# Mutating a minibinder against thiamine-phosphate synthase

The starting design was a 64-residue helical minibinder aimed at thiamine-phosphate synthase from Bacillota, an enzyme of vitamin B1 biosynthesis. Modelling did not place it on the target with any confidence, so it began without a dependable interface. Every structure and binding effect here, however plausible, was computed rather than measured.

Target sequence: MGIKKDSVDYSLYLVTDRNILKGRDLFAAVEEAILGGVTLVQLREKEVSSKEFYNTALKMKQLTSHYGIPLIINDRLDIMLAVDAEGLHIGQEDLPLQAARKIIGADKILGYSVSNLDEAKQGKALGADYLGAGPVYYTGTKSDAGKPIGLEELKRIKDSVKIPVVAIGGINETNAAEVKQTGVDGIALVSAILGKQNTGAISRQLISLWKGN

Starting binder: MPLAAYEEMSNRAVNRRLRRLVERYERRARERGRPASLQPLFLAFVRAGFSDPDDFTDEDLDAI

Here is the predicted structure of the unmutated complex.
Amino acid sequence: MGIKKDSVDYSLYLVTDRNILKGRDLFAAVEEAILGGVTLVQLREKEVSSKEFYNTALKMKQLTSHYGIPLIINDRLDIMLAVDAEGLHIGQEDLPLQAARKIIGADKILGYSVSNLDEAKQGKALGADYLGAGPVYYTGTKSDAGKPIGLEELKRIKDSVKIPVVAIGGINETNAAEVKQTGVDGIALVSAILGKQNTGAISRQLISLWKGN
Amino acid sequence: MPLAAYEEMSNRAVNRRLRRLVERYERRARERGRPASLQPLFLAFVRAGFSDPDDFTDEDLDAI
């Protein structure tokens, strides 16, 4: 199934983190979340070999393709191209956007992390298809947490660009309604979904809240 | 470059090398009148064990 980048549903964007699973199977957790209503998956691996990441990405691509869900690879454009994933997500310290776009081509989804209005305008101008804006709330340990951008800056970012904006950082079922009111196109979640024993149930709750059902 | 050294390169350094590899591959394909599909190139890179992209010869690229 070919997925056209201008038809992507950013509503409920699952970002993986293997450490949060505490031994649970990654693919089973993601599959349950997809069945629950996840609309987009980012595979993020931090401390595995390139070979392990590639093997995981290949299996994840098979899984997401089975359900018609786009797969985004974090950072690794070589792995994204090798498994023919639908897109790539990069941050401020990664490859420049224009170089990434040239390599992955016009039809692949290119996401970009931003934390302020200037970065958002730059990301849009340099060819990102969507922005991941955050952290919206405090996330991680208190001593190492980046400064949250908050709902006001999130709304300013969304209002300033004409491409999809996905909110990320500290979002869960208790604050997702506030995030929705900023007008962003979706929410990206890690522990709020993967930290739950039943990833399907929490995903159903989140997508119902987000879509207003 | 050994696999471990590749794993420790910054994304920027890796991407410069990959960009050069892609440019060489596309140039070689154009010179041979062939389309330059990138998935086969990166599958070859994976099969080589994520070796340094600069270690691919023109003959390697032509065989893709």

Each variant was built on the running best, initially this starting design, and compared with it. All mutations were in the binder.

## The faces of the first and second helices

The predicted verdict on R12Q+E23W, both in the first helix, was roughly unchanged binding. The new Gln12 rested against the target's Asp94, while Trp23 found no lasting partner. A neutral amide can lie beside a carboxylate, but that contact brought no clear advantage, and the starting design remained the running best.

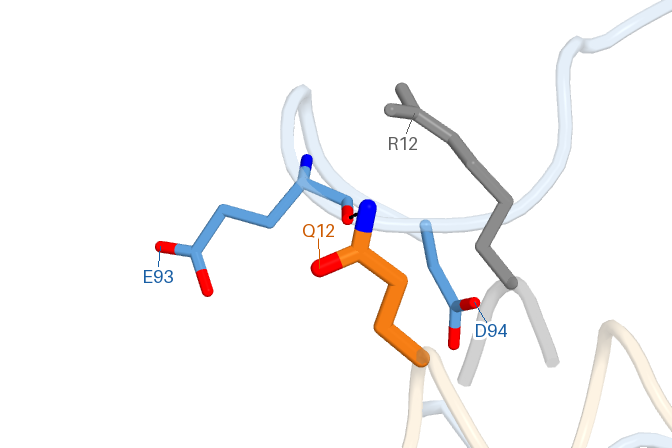
R12Q near the target's Glu93 and Asp94, with the old side chain gray, the new one orange and target residues blue. Throughout, dashed lines are the polar contacts of just the one model drawn; the text goes by what most predictions agree on, which may be fewer bonds.

Against the running best, N15D came out worse in the prediction. It turned a neutral amide on the first helix into a negative charge of almost the same shape. Neither version had a reliable placement, so no particular contact explained the loss.

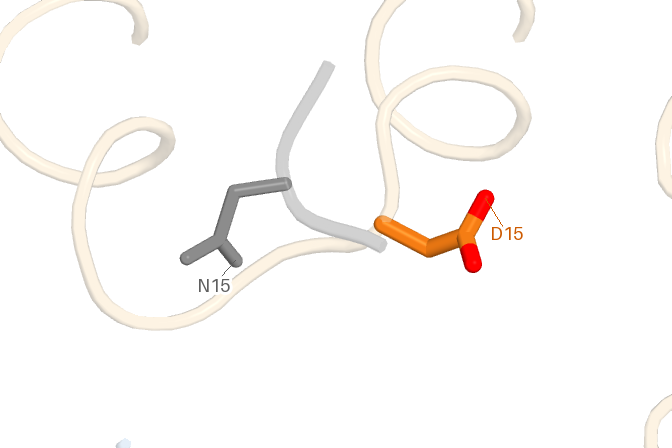
N15D, with no target residue close enough to be drawn.

With R19S+F42W present, the binder's hold was predicted to loosen. The first helix lost a long, positive side chain, and the second gained a bulkier aromatic ring. The binder still had no settled position, and either mutation could have been responsible.

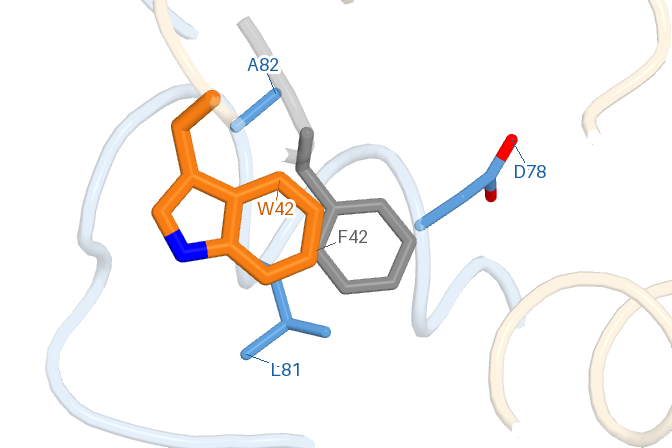
F42W beside the target's Asp78, Leu81 and Ala82.

The Q39I mutation compromised predicted affinity. Isoleucine removed a hydrogen-bonding amide from the second helix and put a branched hydrocarbon close to the backbone. The amide may have been useful, though there were no trustworthy contacts to confirm it.

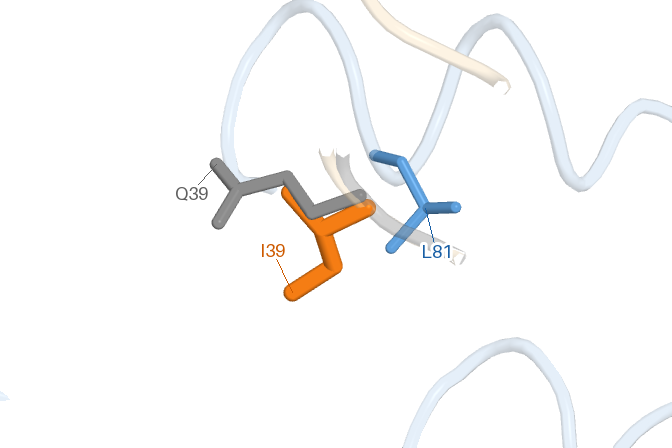
Q39I near the target's Leu81.

## The N-terminal loop and the helices beyond it

The computed verdict on E7P was essentially unchanged binding. Proline removed a negative charge and restricted the backbone in the loop before the first helix. The binder's placement stayed uncertain, and the mutation was not kept.

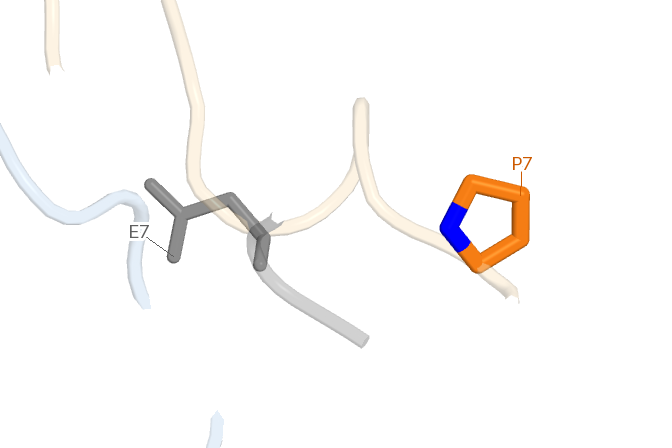
E7P, with no target residue within drawing distance.

E7R+N15E+V22Y was predicted to bind worse than the running best. It reversed the charge at loop position 7, added an acid at 15 and replaced a compact valine with a large phenol. No dependable interface emerged. The result echoed N15D, although the acid's effect could not be separated from the others.

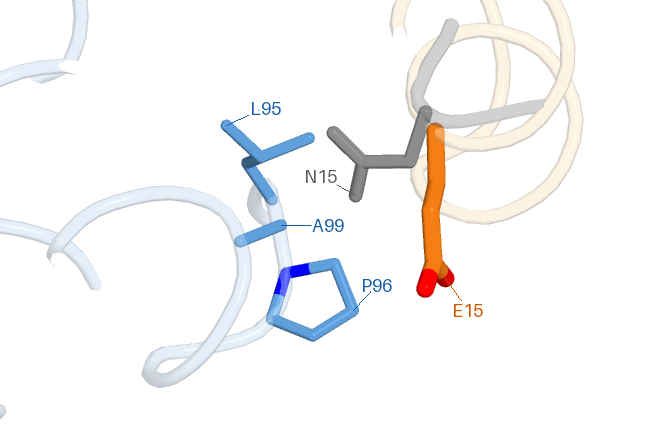
N15E near the target's Leu95, Pro96 and Ala99.

With N11K+R19N+V46I in place, the modelled grip stayed about the same. Together these moved a positive charge earlier along the first helix and lengthened a hydrophobic side chain on the second by one carbon. With the binding position unresolved, small effects could not be told from opposing ones, and none of the mutations was retained.

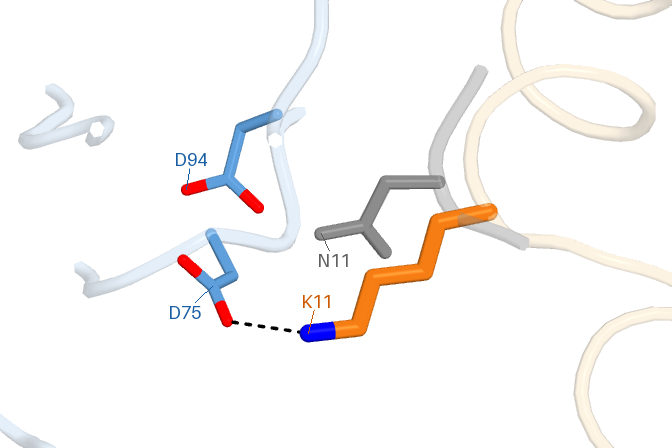
N11K near the target's Asp75 and Asp94.

The R19K+E23Q+F42Y combination lowered predicted affinity. Each swap was conservative: lysine kept the charge at 19, glutamine kept the shape at 23, and tyrosine added only a hydroxyl at 42. No credible contacts accounted for the decline, though this was another losing variant that altered Phe42.

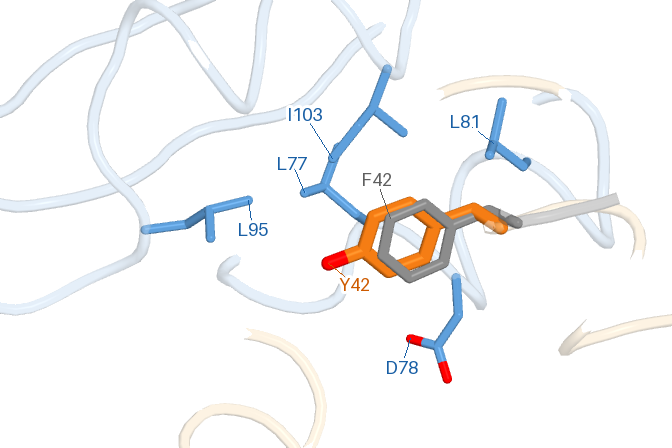
F42Y with the target's Leu77, Asp78, Leu81, Leu95 and Ile103.

For E7P+N15Q+V22T, the predicted verdict was reduced binding. The binder again lacked a well-defined position. Since E7P alone had been about neutral, suspicion fell on the first helix, where Gln15 lengthened an amide and Thr22 traded a methyl group for a hydroxyl.

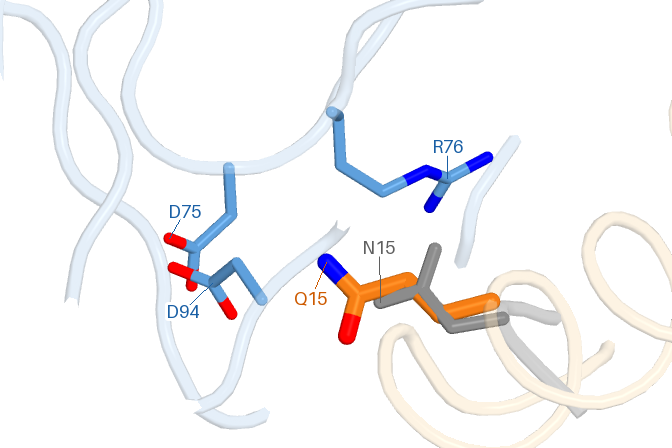
N15Q near the target's Asp75, Arg76 and Asp94.

Set against the running best, E7N was computed to be about equivalent. Asparagine shortened the loop side chain and neutralized it, without settling the binder on the target. As with proline, simply losing the glutamate seemed to matter little, and the mutation was dropped.

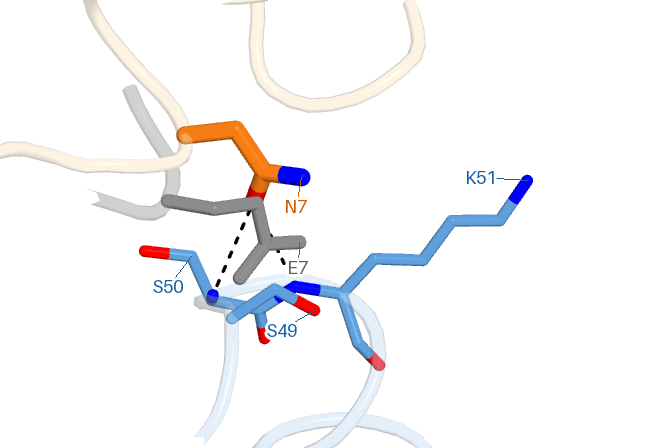
E7N near the target's Ser49, Ser50 and Lys51.

Given E7I+L18F, the binder's hold was expected to slacken. The loop became more hydrophobic, and the first helix received a rigid ring in place of a leucine. Earlier tolerance at position 7 made Phe18 a plausible cause, but neither mutation was tested alone and no reliable contacts were available.

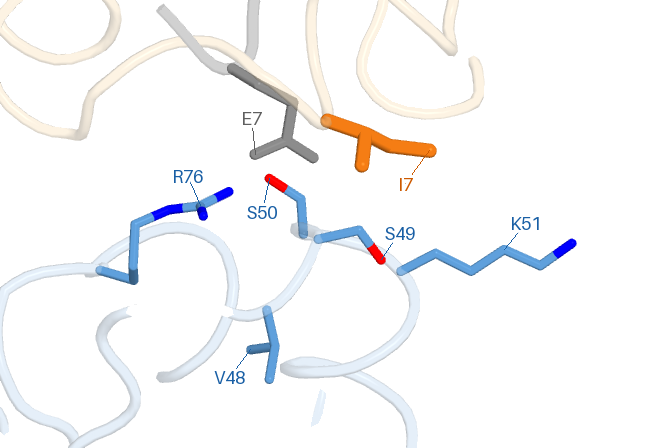
E7I among the target's Val48, Ser49, Ser50, Lys51 and Arg76.

The R12A mutation left predicted affinity about where it was. Ala12 made no persistent contact with the target, whereas Gln12 had reached Asp94 in a variant that fared similarly. Position 12 therefore looked peripheral to the interface, and the starting design stayed the running best.

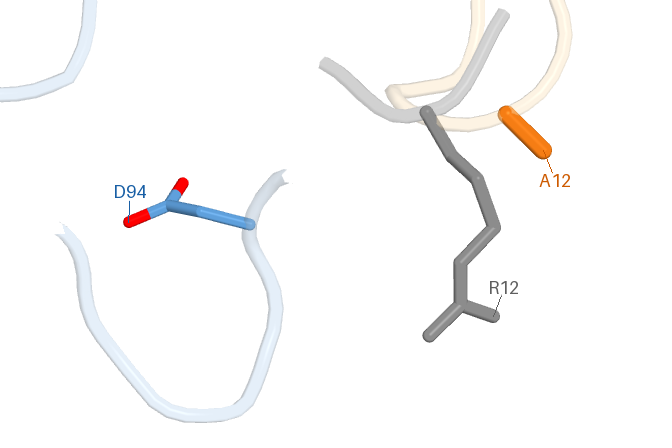
R12A near the target's Asp94.

## The second helix and the two loops

The modelled verdict on N15D+F42A was weaker binding. It paired an already unfavorable aspartate with removal of the aromatic ring at 42, and the placement remained unreliable. Because N15D had lost on its own, this said little about Phe42.

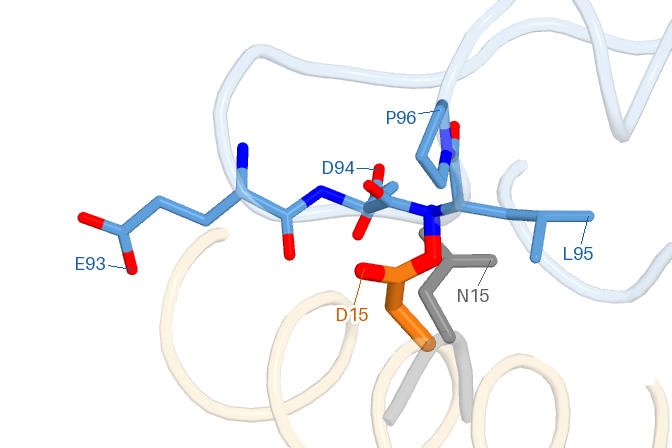
N15D near the target's Glu93, Asp94, Leu95 and Pro96.

Compared with the running best, Y6F+Q39N+F50L fared worse in the prediction. It removed a hydroxyl from the N-terminal loop, shortened the amide at 39 and replaced the ring in the loop after the second helix with leucine. Lost reach or packing surface may have mattered, but the uncertain placement left that open.

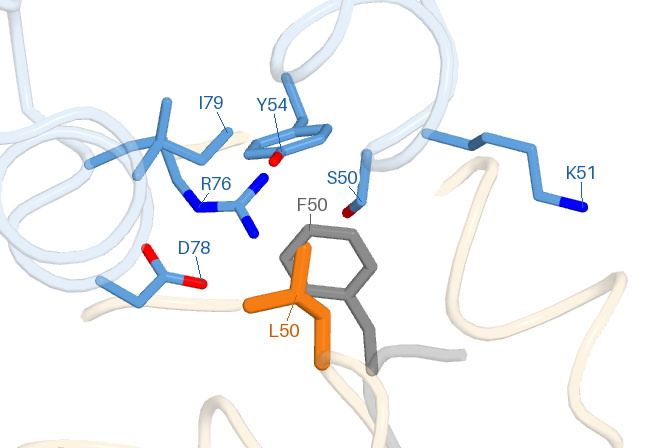
F50L among the target's Ser50, Lys51, Tyr54, Arg76, Asp78 and Ile79.

With Y6F+E7D+R12W present, the hold was predicted to tighten, and this variant became the running best. The previously unplaced binder now had a defined position. Its Phe6 lay against the target's Arg76, whose flat guanidinium and aliphatic stem can both suit an aromatic ring. Its Asp7 nestled against the target's Ser49 and Ser50, hydrogen-bonding to Ser50 through both backbone and side chain.

Ser50 begins a target helix, where exposed backbone NH groups welcome a short carboxylate. Such helix capping could explain why aspartate appeared in a winner when the longer glutamate and neutral asparagine had not anchored the binder. Trp12 made no stable contact, but since the mutations arrived together, none could be given sole credit.

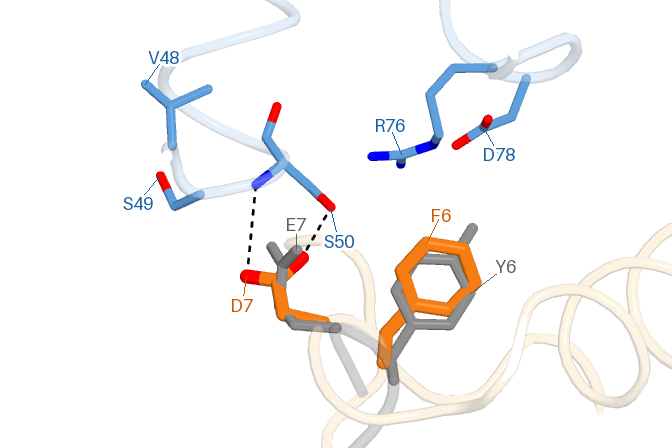
E7D and Y6F with the target's Val48, Ser49, Ser50, Arg76 and Asp78.

## In and around the helical contact surface

The E8R+D60E pair greatly boosted predicted affinity and was carried forward. Neither position, one in the N-terminal loop and one in the third helix, held a contact with the target before or after. The new packing appeared elsewhere: the binder's Arg19 met the target's Leu95, Val22 met Ile103, and Leu43 met Ala82.

Both main helices thus engaged more hydrophobic surface. The charge reversal at 8 or the longer acid at 60 may have shifted how the binder folded or sat, but the contacts did not reveal the mechanism.

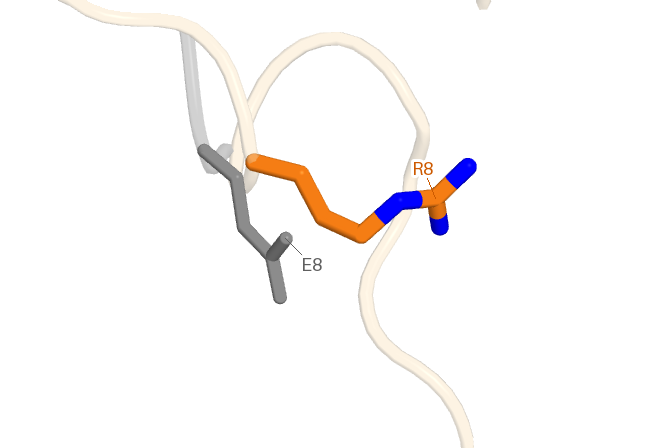
E8R, with no target residue near enough to be shown.

The predicted verdict on R19A+L43I+F50Y was sharply reduced binding. In the running best, Arg19 had lain across the target's Leu95 and Ala99, Leu43 had touched Ala82, and Phe50 had packed against Ser50, Lys51 and Tyr54. After the mutations, the binder could no longer be placed reliably.

Alanine lacks arginine's long stem, isoleucine branches closer to the backbone than leucine, and tyrosine brings a hydroxyl that needs room and a partner. Any of these could have spoiled the fit, and the variant was discarded.

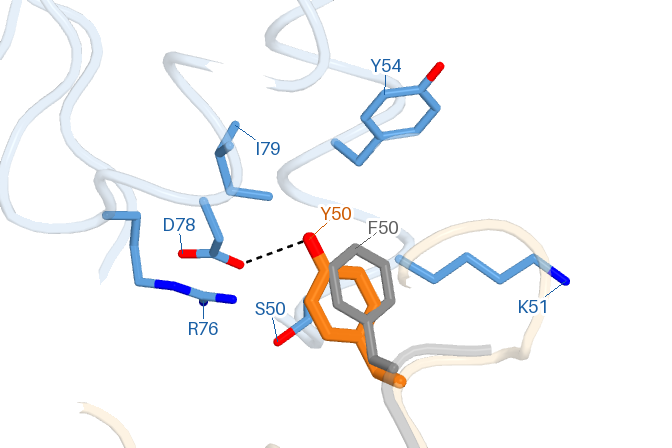
F50Y among the target's Ser50, Lys51, Tyr54, Arg76, Asp78 and Ile79.

Against the running best, P40G came out better in the prediction and was kept. Neither proline nor glycine at this second-helix position made a sustained target contact, so the effect was presumably indirect. Glycine restores a backbone NH and adds flexibility, which may have let the nearby Gln39, Phe42 and Leu43 settle more comfortably.

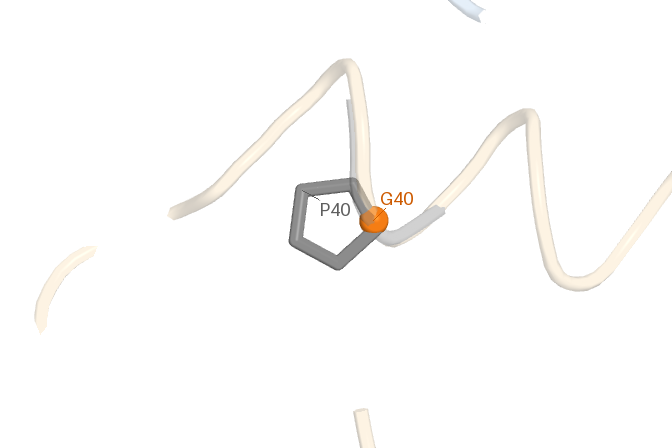
P40G, with no target residue in drawing range.

## The whole interface

The overall best design carried Y6F+E7D+E8R+R12W+P40G+D60E. It was predicted to bind far better than the starting design, with a confidently modelled interface.

Final binder: MPLAAFDRMSNWAVNRRLRRLVERYERRARERGRPASLQGLFLAFVRAGFSDPDDFTDEELDAI

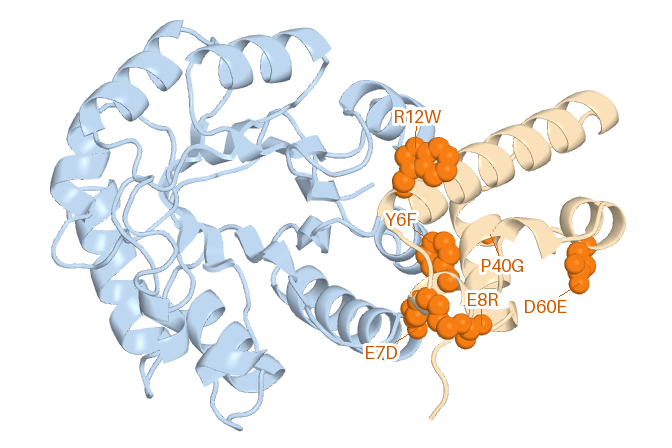
The final complex, with the target pale blue, the binder pale orange and side chains that differ from the start as orange spheres.

At the target's polar Ser49 and Ser50 site, the predictions favored a short hydrogen-bond acceptor, the binder's Asp7, alongside an aromatic Phe6 against the target's Arg76. Next door, the binder's Phe50 covered the target's Ser50, Lys51 and Tyr54, with Val46 also touching Tyr54. Variants carrying leucine or tyrosine at 50 lost ground, though always with other mutations present.

In the center, the favored design laid hydrophobic side chains along a target helix. The binder's Phe42 spanned the target's Asp78, Leu81 and Ala82, while Leu18 and Phe45 also packed on Asp78, and Leu43 on Ala82. The binder's Gln39 hydrogen-bonded to the backbone of Ala82, a bond that isoleucine's side chain cannot make and asparagine may be too short to reach.

On the remaining hydrophobic patch, the binder's Val22 and Leu38 met the target's Ile103, and Leu38 also reached Leu81. The binder's neutral Asn15 and long Arg19 covered the target's Leu95, with Arg19 extending to Ala99. Asparagine at 19 had been tolerated in one variant, but only before the binder had a defined position.

The clearest things to avoid, each predicted to hurt on its own in the starting design, were aspartate at 15 and isoleucine at 39. Evidence from combined mutations also argued against replacing Leu18, Val22, Phe42, Leu43 or Phe50. The predictions favored preserving that mostly hydrophobic face and its polar anchors, while exploring charge and backbone flexibility at positions such as 8, 40 and 60, which lay outside the contact surface.